# An antibody Fv against a Mesorhizobium VbhA domain protein

The starting design is an antibody Fv modelled against helices and loops of an antitoxin VbhA domain-containing protein from Mesorhizobium. All structures and binding effects here are computed, and only experiments could confirm them.

Target: MSVTDQALRYGILSAKELALLSRAFDTACRQRLVDDHSLEAEIIAEEIVAAYRHGVRSEDELIKAAGTSSHIG

Starting design: VH: QVKLVQSGAEVKKPGASVKVSCKASGYTFTSAYIAWVRQAPGQGLEWIGEIFPGKGSTNYAQKFQGRATMTADTSTSTVYMELSSLRSEDTAVYYCARQGNENRGLAVWGQGTTVTVSS VL: DIQMTQSPSSLSASVGDRVTITCQASQDIGIILNWYQQKPGKAPKLLIYYAEILESGVPSRFSGSGSGTDYTFTISSLQPEDIATYYCQQYKSRTPTFGGGTKVEIK

This is the structural model for those sequences.
């Protein structure tokens, strides 16, 4: 499921919001050498959308949120 | 600066195969998709497929599934596209193009490689 | 595959005219739409991504808009150097597709 599809499920509909989330997703995947159609990419998309739903609006911080998928305790 | 340089023109007979190269420079080769797009004389653009050199994963348009094969050589930063069972309809300019760093746009294009299929 | 219907196939306009090109997708593409300019004998050039975001260095007379299935590309004041063929491309699906192109000429 693409980051755009996930955003739309939560009512994130504006072009600027979708572009922000898409840029963050594409950047996170590129930085991590992740195929954007993989299961890893799906997790990145979920993390970015979740951060956005919790108030994160900075592109840099959305990208960093994708890095929290490593399980620490 | 990001640059894509393609191999030279090819003339082939029907039934043959062609392999076009696309040498990348100016960025981290493994970090972006390279797509192949062709354009027949007087016609529009047609997406063939893409490769993600970081994983070697490929994806092809259904029309080209089974005929197109894309590979990447990370030691030379070069992508190859091979098209088999050539027909006259495959006569076209073949472009490689790289996605942008933060979007899915094809931001950098090679100069194109003319492939002519004639008997 | 998502089909892209681009209109018109060609047009002629005068310098200074507003030019409008449309693309209609066969299904919702979520603003994942690019616009390209191709001048004769040259490779295409990316102008717009995510339906409305201008690529760096692209003049502000170019703009894009739309959502869902309907997208519009506009040149607010046509210039002689804008003679080209323009293409939309959806990249929402794993198999991107281009519109048929719009050839723009000066009268």
């Amino acid at each position: 499921m693409s980051v755009t599809d996930q955003a739309l499920r939560y009512g994130i509909l504006s072009a600027k919001e979708l572009a922000l989330l898409s840029r963050a997703f594409d950047t996170a995947c590129r930085q991590r050498l992740v195929d954007d159609h993989s299961l890893e990419a799906e997790i990145i998309a979920e993390e970015i959308v979740a951060a956005y739903r919790h108030g994160v609006r900075s592109e840099d911080e959305l990208i960093k949120a994708a890095g929290t998928s490593s399980h620490i305790g | 600066q990001v640059k894509l340089v393609q191999s030279g023109a090819e003339v082939k007979k029907p039934g043959a195969s062609v392999k076009v190269s696309c040498k990348a420079s100016g960025y981290t080769f493994t970090s972006a998709y390279i797509a192949w797009v062709r354009q027949a004389p007087g016609q529009g653009l047609e997406w063939i497929g893409e490769i993600f050199p970081g994983k070697g994963s490929t994806n092809y348009a259904q029309k080209f599934q089974g005929r197109a094969t894309m590979t990447a050589d990370t030691s030379t930063s070069t992508v190859y596209m091979e098209l088999s069972s050539l027909r006259s309809e495959d006569t076209a300019v073949y472009y490689c193009a790289r996605q942008g760093n933060e979007n899915r746009g094809l931001a950098v294009w090679g100069q194109g490689t003319t492939v002519t299929v004639s008997s | 595959d998502i089909q892209m219907t681009q209109s018109p196939s060609s047009l002629s306009a005068s310098v200074g005219d507003r030019v409008t090109i449309t693309c209609q997708a066969s299904q919702d593409i979520g603003i994942i739409l690019n616009w390209y300019q191709q001048k004769p004998g040259k490779a295409p050039k990316l102008l717009i991504y995510y339906a409305e975001i201008l690529e760096s260095g692209v003049p502000s007379r170019f703009s894009g808009s739309g959502s869902g299935t309907d997208y519009t590309f506009t040149i607010s004041s046509l210039q002689p150097e804008d003679i080209a063929t323009y293409y939309c491309q959806q990249y929402k699906s794993r198999t991107p597709t281009f519109g048929g192109g719009t050839k723009v000429e000066i009268k």

H: and L: mark the binder's heavy and light chains, each numbered sequentially; unprefixed residues are the target's. H:Tyr33, H:Phe52 and H:Ser57 meet the loop from Leu33 to Asp36, and H:Arg104 forms salt bridges with Asp26 and Asp36. L:Ile31 and L:Tyr50 cover the helix from Ala15 to Ser22, while L:Lys92 pairs with Asp5.

Each mutant is compared with the baseline, the best design so far, which stays unless replaced.

## L:R94L

Would L:R94L make a stronger or weaker binder?

Result: Weaker, by prediction. In CDR-L3, arginine hydrogen-bonds to and rests against His37. Leucine cannot make that bond, and the mutant has no reliable pose.

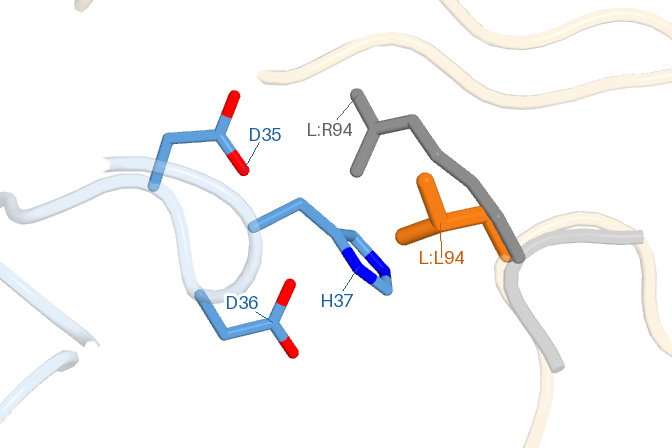
L:R94L overlaid on the earlier pose near His37, with the old side chain gray, the new orange and target residues blue. In every panel, a dashed line is a polar contact in that particular model; the text goes by what most predictions agree on, which may be fewer bonds.

## H:Y33L

Is the H:Y33L mutant predicted to bind more strongly?

Result: No, more weakly. This CDR-H1 tyrosine hydrogen-bonds to Asp35 and Asp36. Leucine leaves the placement uncertain, perhaps because a purely hydrophobic group suits this acidic loop poorly.

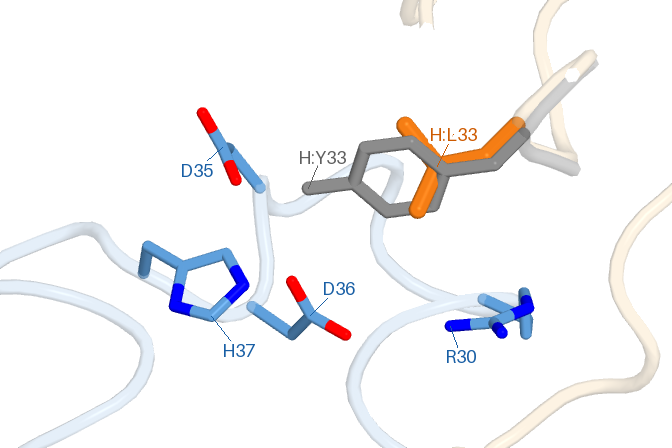
H:Y33L overlaid on the earlier pose near Asp35 and Asp36.

## H:N101G

Is H:N101G an upgrade over the baseline?

Result: Yes, a predicted upgrade, and the new baseline. The CDR-H3 asparagine only grazes Asp26, Thr27 and Arg30; glycine grazes just Asp26. The binder shifts: H:Glu102 trades Arg23 for Ser2, H:Tyr33 gains His37 but loses its Asp36 bond, and H:Phe52 leaves Leu33. Glycine may let the loop settle better.

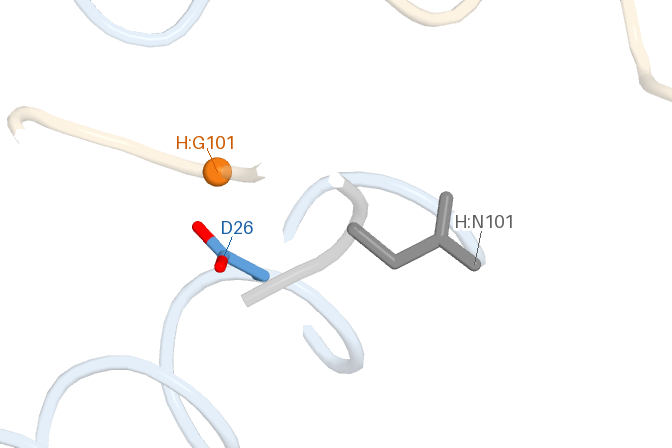
H:N101G near Asp26, with the old binder overlaid on the new pose.

## H:G101K and L:I32V

How would you rate H:G101K with L:I32V?

Result: Most likely very harmful to predicted binding. Lysine adds bulk where glycine skims Asp26, and valine shortens a CDR-L1 side chain resting on Thr4. No dependable pose emerges, and either change could be responsible.

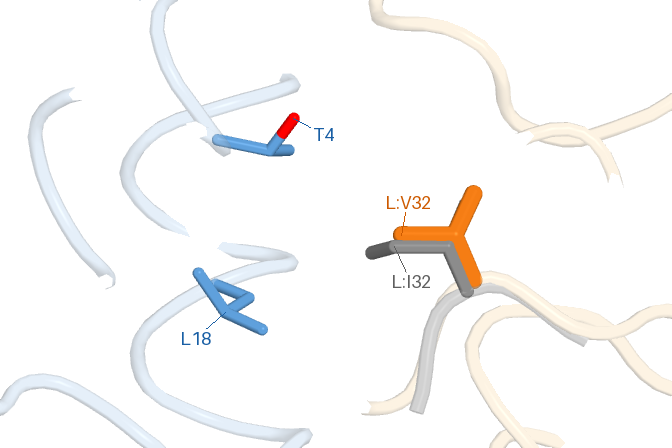
L:I32V overlaid on the earlier pose near Thr4 and Leu18.

## H:T28I and H:N103F

Would H:T28I with H:N103F strengthen or weaken binding?

Result: Weaken it, in the model. H:Thr28 in CDR-H1 has no stable contact, and isoleucine only brushes Leu33. In CDR-H3, phenylalanine exchanges asparagine's hydrogen bond to Thr4 for packing on Ser2. That bond may matter, though neither change is tested alone.

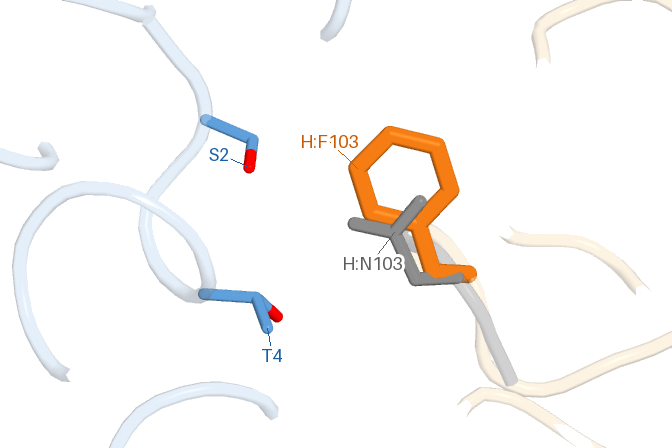
H:N103F beside Ser2 and Thr4.

## L:I32T and L:E52Q

Is the mutant with L:I32T and L:E52Q predicted to bind more strongly?

Result: No, far more weakly. Threonine makes the contact with Thr4 smaller and more polar, while glutamine neutralizes a CDR-L2 residue lying against Ala15. The pose becomes unreliable, and the effects cannot be separated.

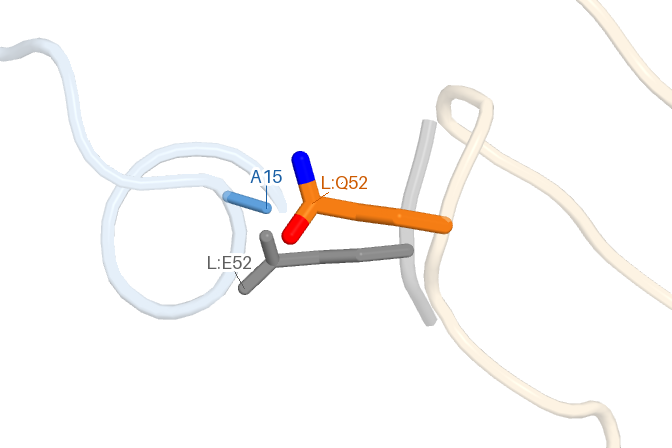
L:E52Q beside Ala15.

## L:Y50K

Does L:Y50K improve on the baseline?

Result: No, it is a large predicted downgrade. This CDR-L2 tyrosine covers Thr4, Leu18, Ala19 and Ser22, and hydrogen-bonds to Ser22. Lysine yields no convincing pose, plausibly because a flexible, charged chain cannot replace a ring on this uncharged patch.

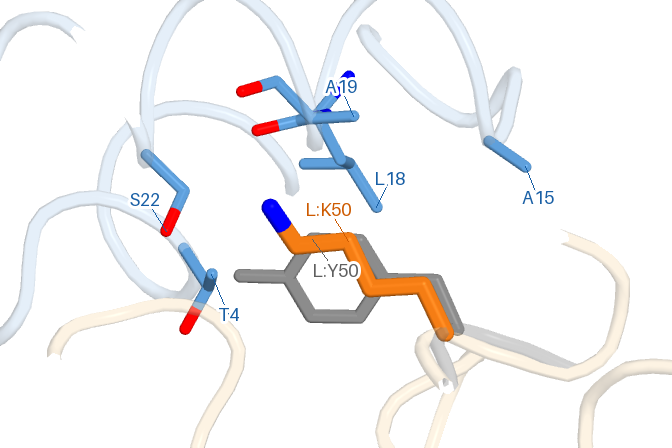
L:Y50K overlaid on the earlier pose near Leu18, Ala19 and Ser22.

## L:I31T

How does L:I31T rate?

Result: Probably harmful, as modelled. In CDR-L1, isoleucine packs against Ala15 and Leu18, whereas threonine merely brushes Leu13 and Leu18. Ser22 also swaps its hydrogen bond from H:Arg104 to the H:Glu102 backbone. Lost hydrophobic packing is the likely cost.

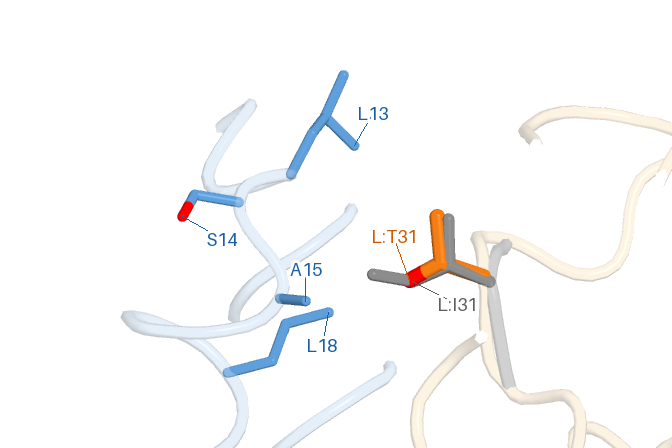
L:I31T near Leu13, Ala15 and Leu18.

## H:Y33S

Would H:Y33S give a stronger or weaker binder?

Result: Neither; predicted binding is comparable. Serine gives up tyrosine's bond to Asp35 and only just reaches His37. Meanwhile L:Ile32 and L:Lys92 gain packing on Leu8, which may compensate. The ring itself seems dispensable.

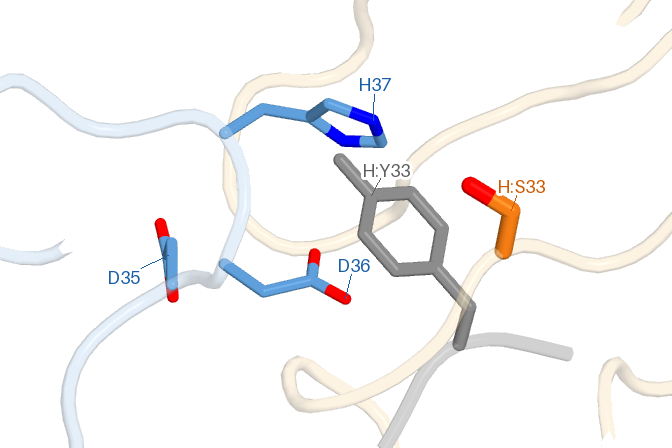
H:Y33S near Asp35, Asp36 and His37.

## H:A32Y and H:Y33K

Is the mutant with H:A32Y and H:Y33K predicted to bind more strongly?

Result: Yes, much more strongly, and it becomes the baseline. In CDR-H1, H:Tyr32 packs on Arg30, where alanine had no lasting contact. H:Lys33 forms salt bridges with Asp35 and Asp36, which tyrosine cannot, and hydrogen-bonds to His37. H:Phe52 regains Leu33, the H:Gly100 backbone bonds to Arg30, and H:Glu102 meets Asp36. Either change may contribute.

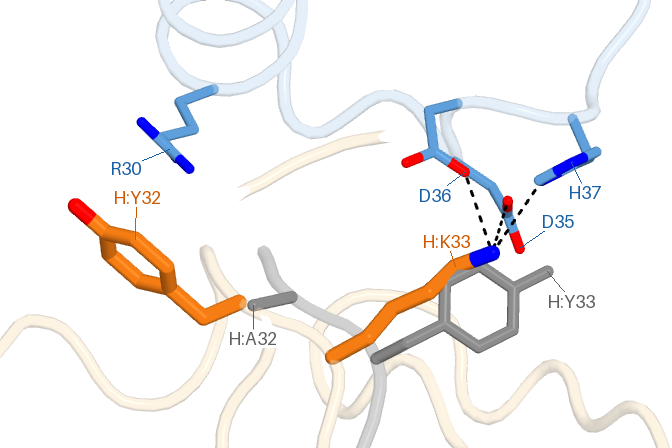
H:A32Y and H:Y33K beside Arg30, Asp35, Asp36 and His37.

## L:G30I

Is L:G30I an upgrade?

Result: No, a predicted downgrade. The CDR-L1 glycine lies lightly against Leu8 and Leu18, and isoleucine packs on Leu8. The contacts do not explain the decline; the loop may need glycine's flexibility.

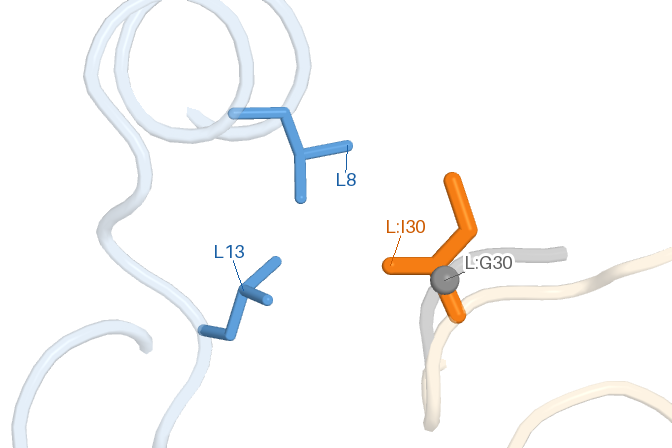
L:G30I near Leu8 and Leu13.

## L:I32V and L:I53V

How would you rate L:I32V with L:I53V?

Result: Likely harmful to computed binding. Each change removes a carbon. L:Val53 in CDR-L2 keeps isoleucine's packing on Ala15, but L:Val32 nearly loses Thr4. That suggests position 32 is responsible, without isolating it.

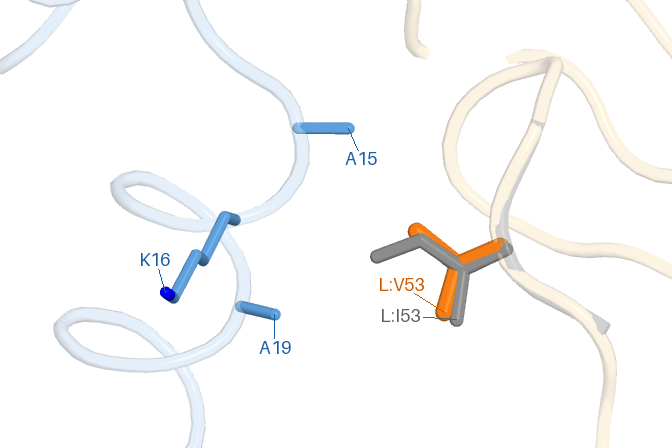
L:I53V near Ala15, Lys16 and Ala19.

## H:G54D

Would H:G54D strengthen or weaken binding?

Result: Weaken it greatly, by prediction. Both residues make only glancing contact with Leu33 from CDR-H2, though H:Glu102 loses its packing on Asp36. The contacts explain little; backbone strain or repulsion from the acidic loop is possible.

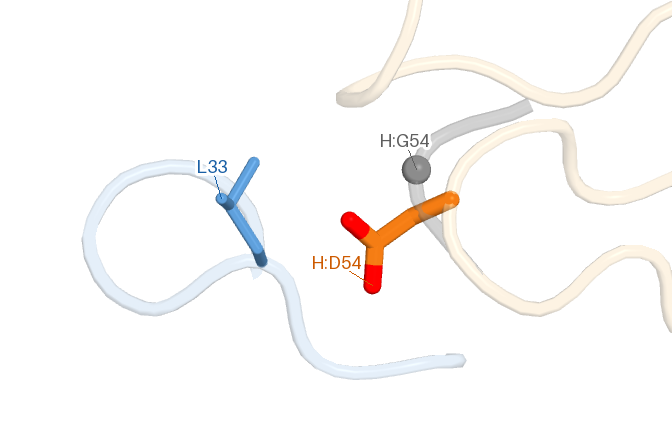
H:G54D beside Leu33.

## H:K33Q

Is the H:K33Q mutant predicted to bind more strongly?

Result: No, more weakly. Glutamine still hydrogen-bonds to Asp35 and Asp36, but the salt bridges and the His37 bond disappear. Positive charge appears to add something beyond polarity.

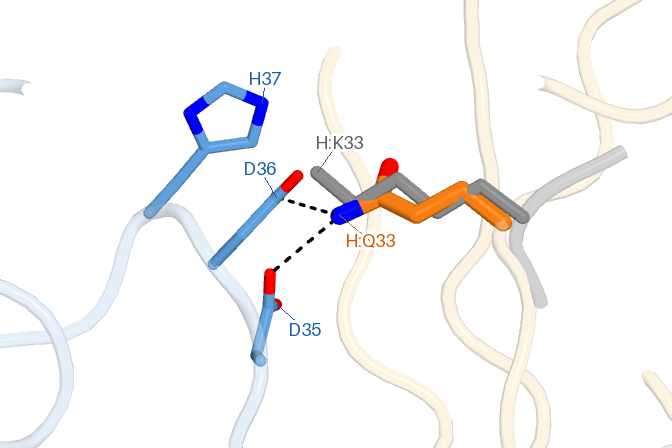
H:K33Q near Asp35, Asp36 and His37.

## H:E102T

Does H:E102T improve on the baseline?

Result: Yes, it is a predicted upgrade and is carried forward. Threonine drops the CDR-H3 glutamate's contacts with Ser2, keeps the Phe25 and Asp36 packing and the backbone bond to Asp26, and adds Asp26 packing and a hydrogen bond to Asp36. Arg30 loses its bond to H:Gly100 but also its proximity to the like-charged H:Arg104. Removing a negative charge from among aspartates probably helps.

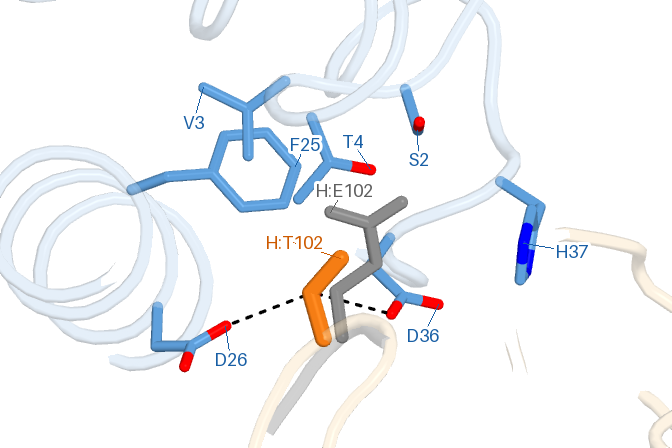
H:E102T among Ser2, Phe25, Asp26 and Asp36.

## H:G101N

How does H:G101N rate?

Result: Most likely very harmful, as modelled. Glycine only skims Asp26 and Arg30. Restoring asparagine shifts the pose, bonding its backbone and that of H:Gly100 to Arg30. However, H:Lys33 loses its His37 bond, and H:Thr102 gains Arg23 at the expense of Phe25 and its Asp36 bond. Glycine apparently helps by letting its neighbors seat properly.

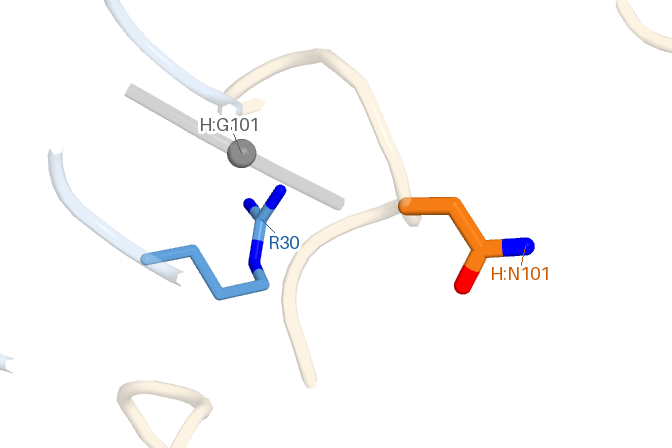
H:G101N near Arg30, with the old binder overlaid on the new pose.

## H:K33Y

Would H:K33Y make a stronger or weaker binder?

Result: Weaker, by prediction. Tyrosine bonds to Asp35 and lies against Asp36 and His37, but forms no salt bridges. Because H:Tyr32 stays, this comparison shows that lysine makes its own contribution.

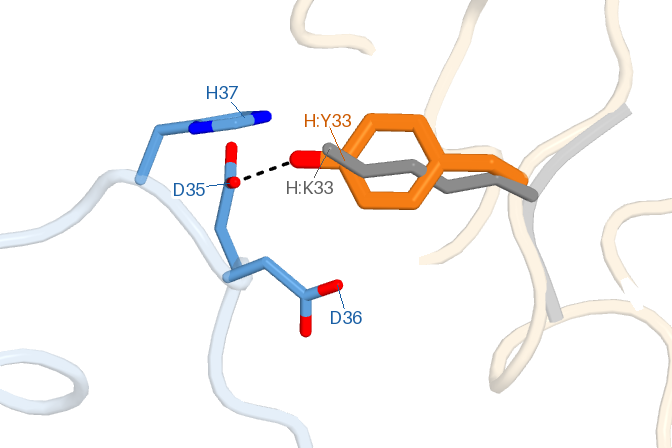
H:K33Y near Asp35, Asp36 and His37.

## L:I32L

Is the L:I32L mutant predicted to bind more strongly?

Result: No, more weakly. Leucine packs on Thr4 as isoleucine does, but H:Lys33 loses its His37 bond while H:Gly100 regains its backbone bond to Arg30. Local contacts leave the decline unexplained; side-chain shape may affect how the whole binder sits.

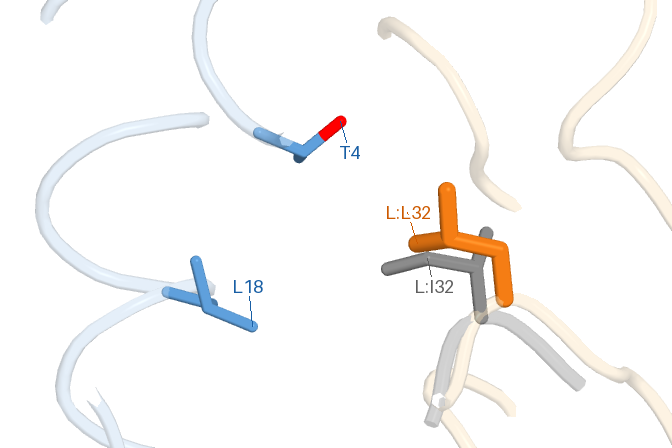
L:I32L near Thr4 and Leu18.

## What this target wants

The best design carries H:A32Y, H:Y33K, H:N101G and H:E102T. It has a confidently modelled interface and is predicted to bind far more strongly than the starting design.

Final design: VH: QVKLVQSGAEVKKPGASVKVSCKASGYTFTSYKIAWVRQAPGQGLEWIGEIFPGKGSTNYAQKFQGRATMTADTSTSTVYMELSSLRSEDTAVYYCARQGGTNRGLAVWGQGTTVTVSS VL: DIQMTQSPSSLSASVGDRVTITCQASQDIGIILNWYQQKPGKAPKLLIYYAEILESGVPSRFSGSGSGTDYTFTISSLQPEDIATYYCQQYKSRTPTFGGGTKVEIK

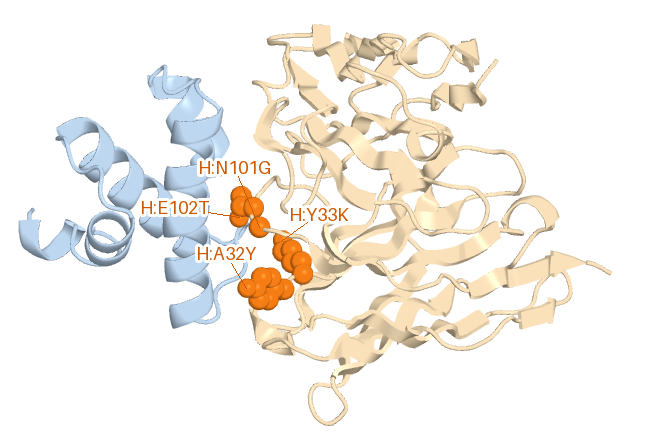
The final complex, with the target pale blue, the binder pale orange and changed side chains as orange spheres.

Around the target's aspartates, the predictions favor positive charge at H:33, facing Asp35 and Asp36, and a small neutral hydrogen-bonding residue such as threonine at H:102. They favor glycine at H:101. H:Tyr32 covers Arg30, though it is never tested alone.

On the helices, they favor aromatic L:Tyr50 over Leu18, Ala19 and Ser22, hydrophobic L:Ile31 against Ala15 and Leu18, and isoleucine at L:32 against Thr4. L:Arg94 beside His37 is worth keeping, as probably is H:Asn103 with its bond to Thr4. H:Phe52, H:Ser57 and L:Lys92 also support the interface but are never varied.

The predictions disfavor acidic side chains near the Asp35 and Asp36 loop, smaller or charged replacements for the light chain's hydrophobic contacts, and adding side chains at H:Gly54, H:Gly101 or L:Gly30, even when that creates a new contact.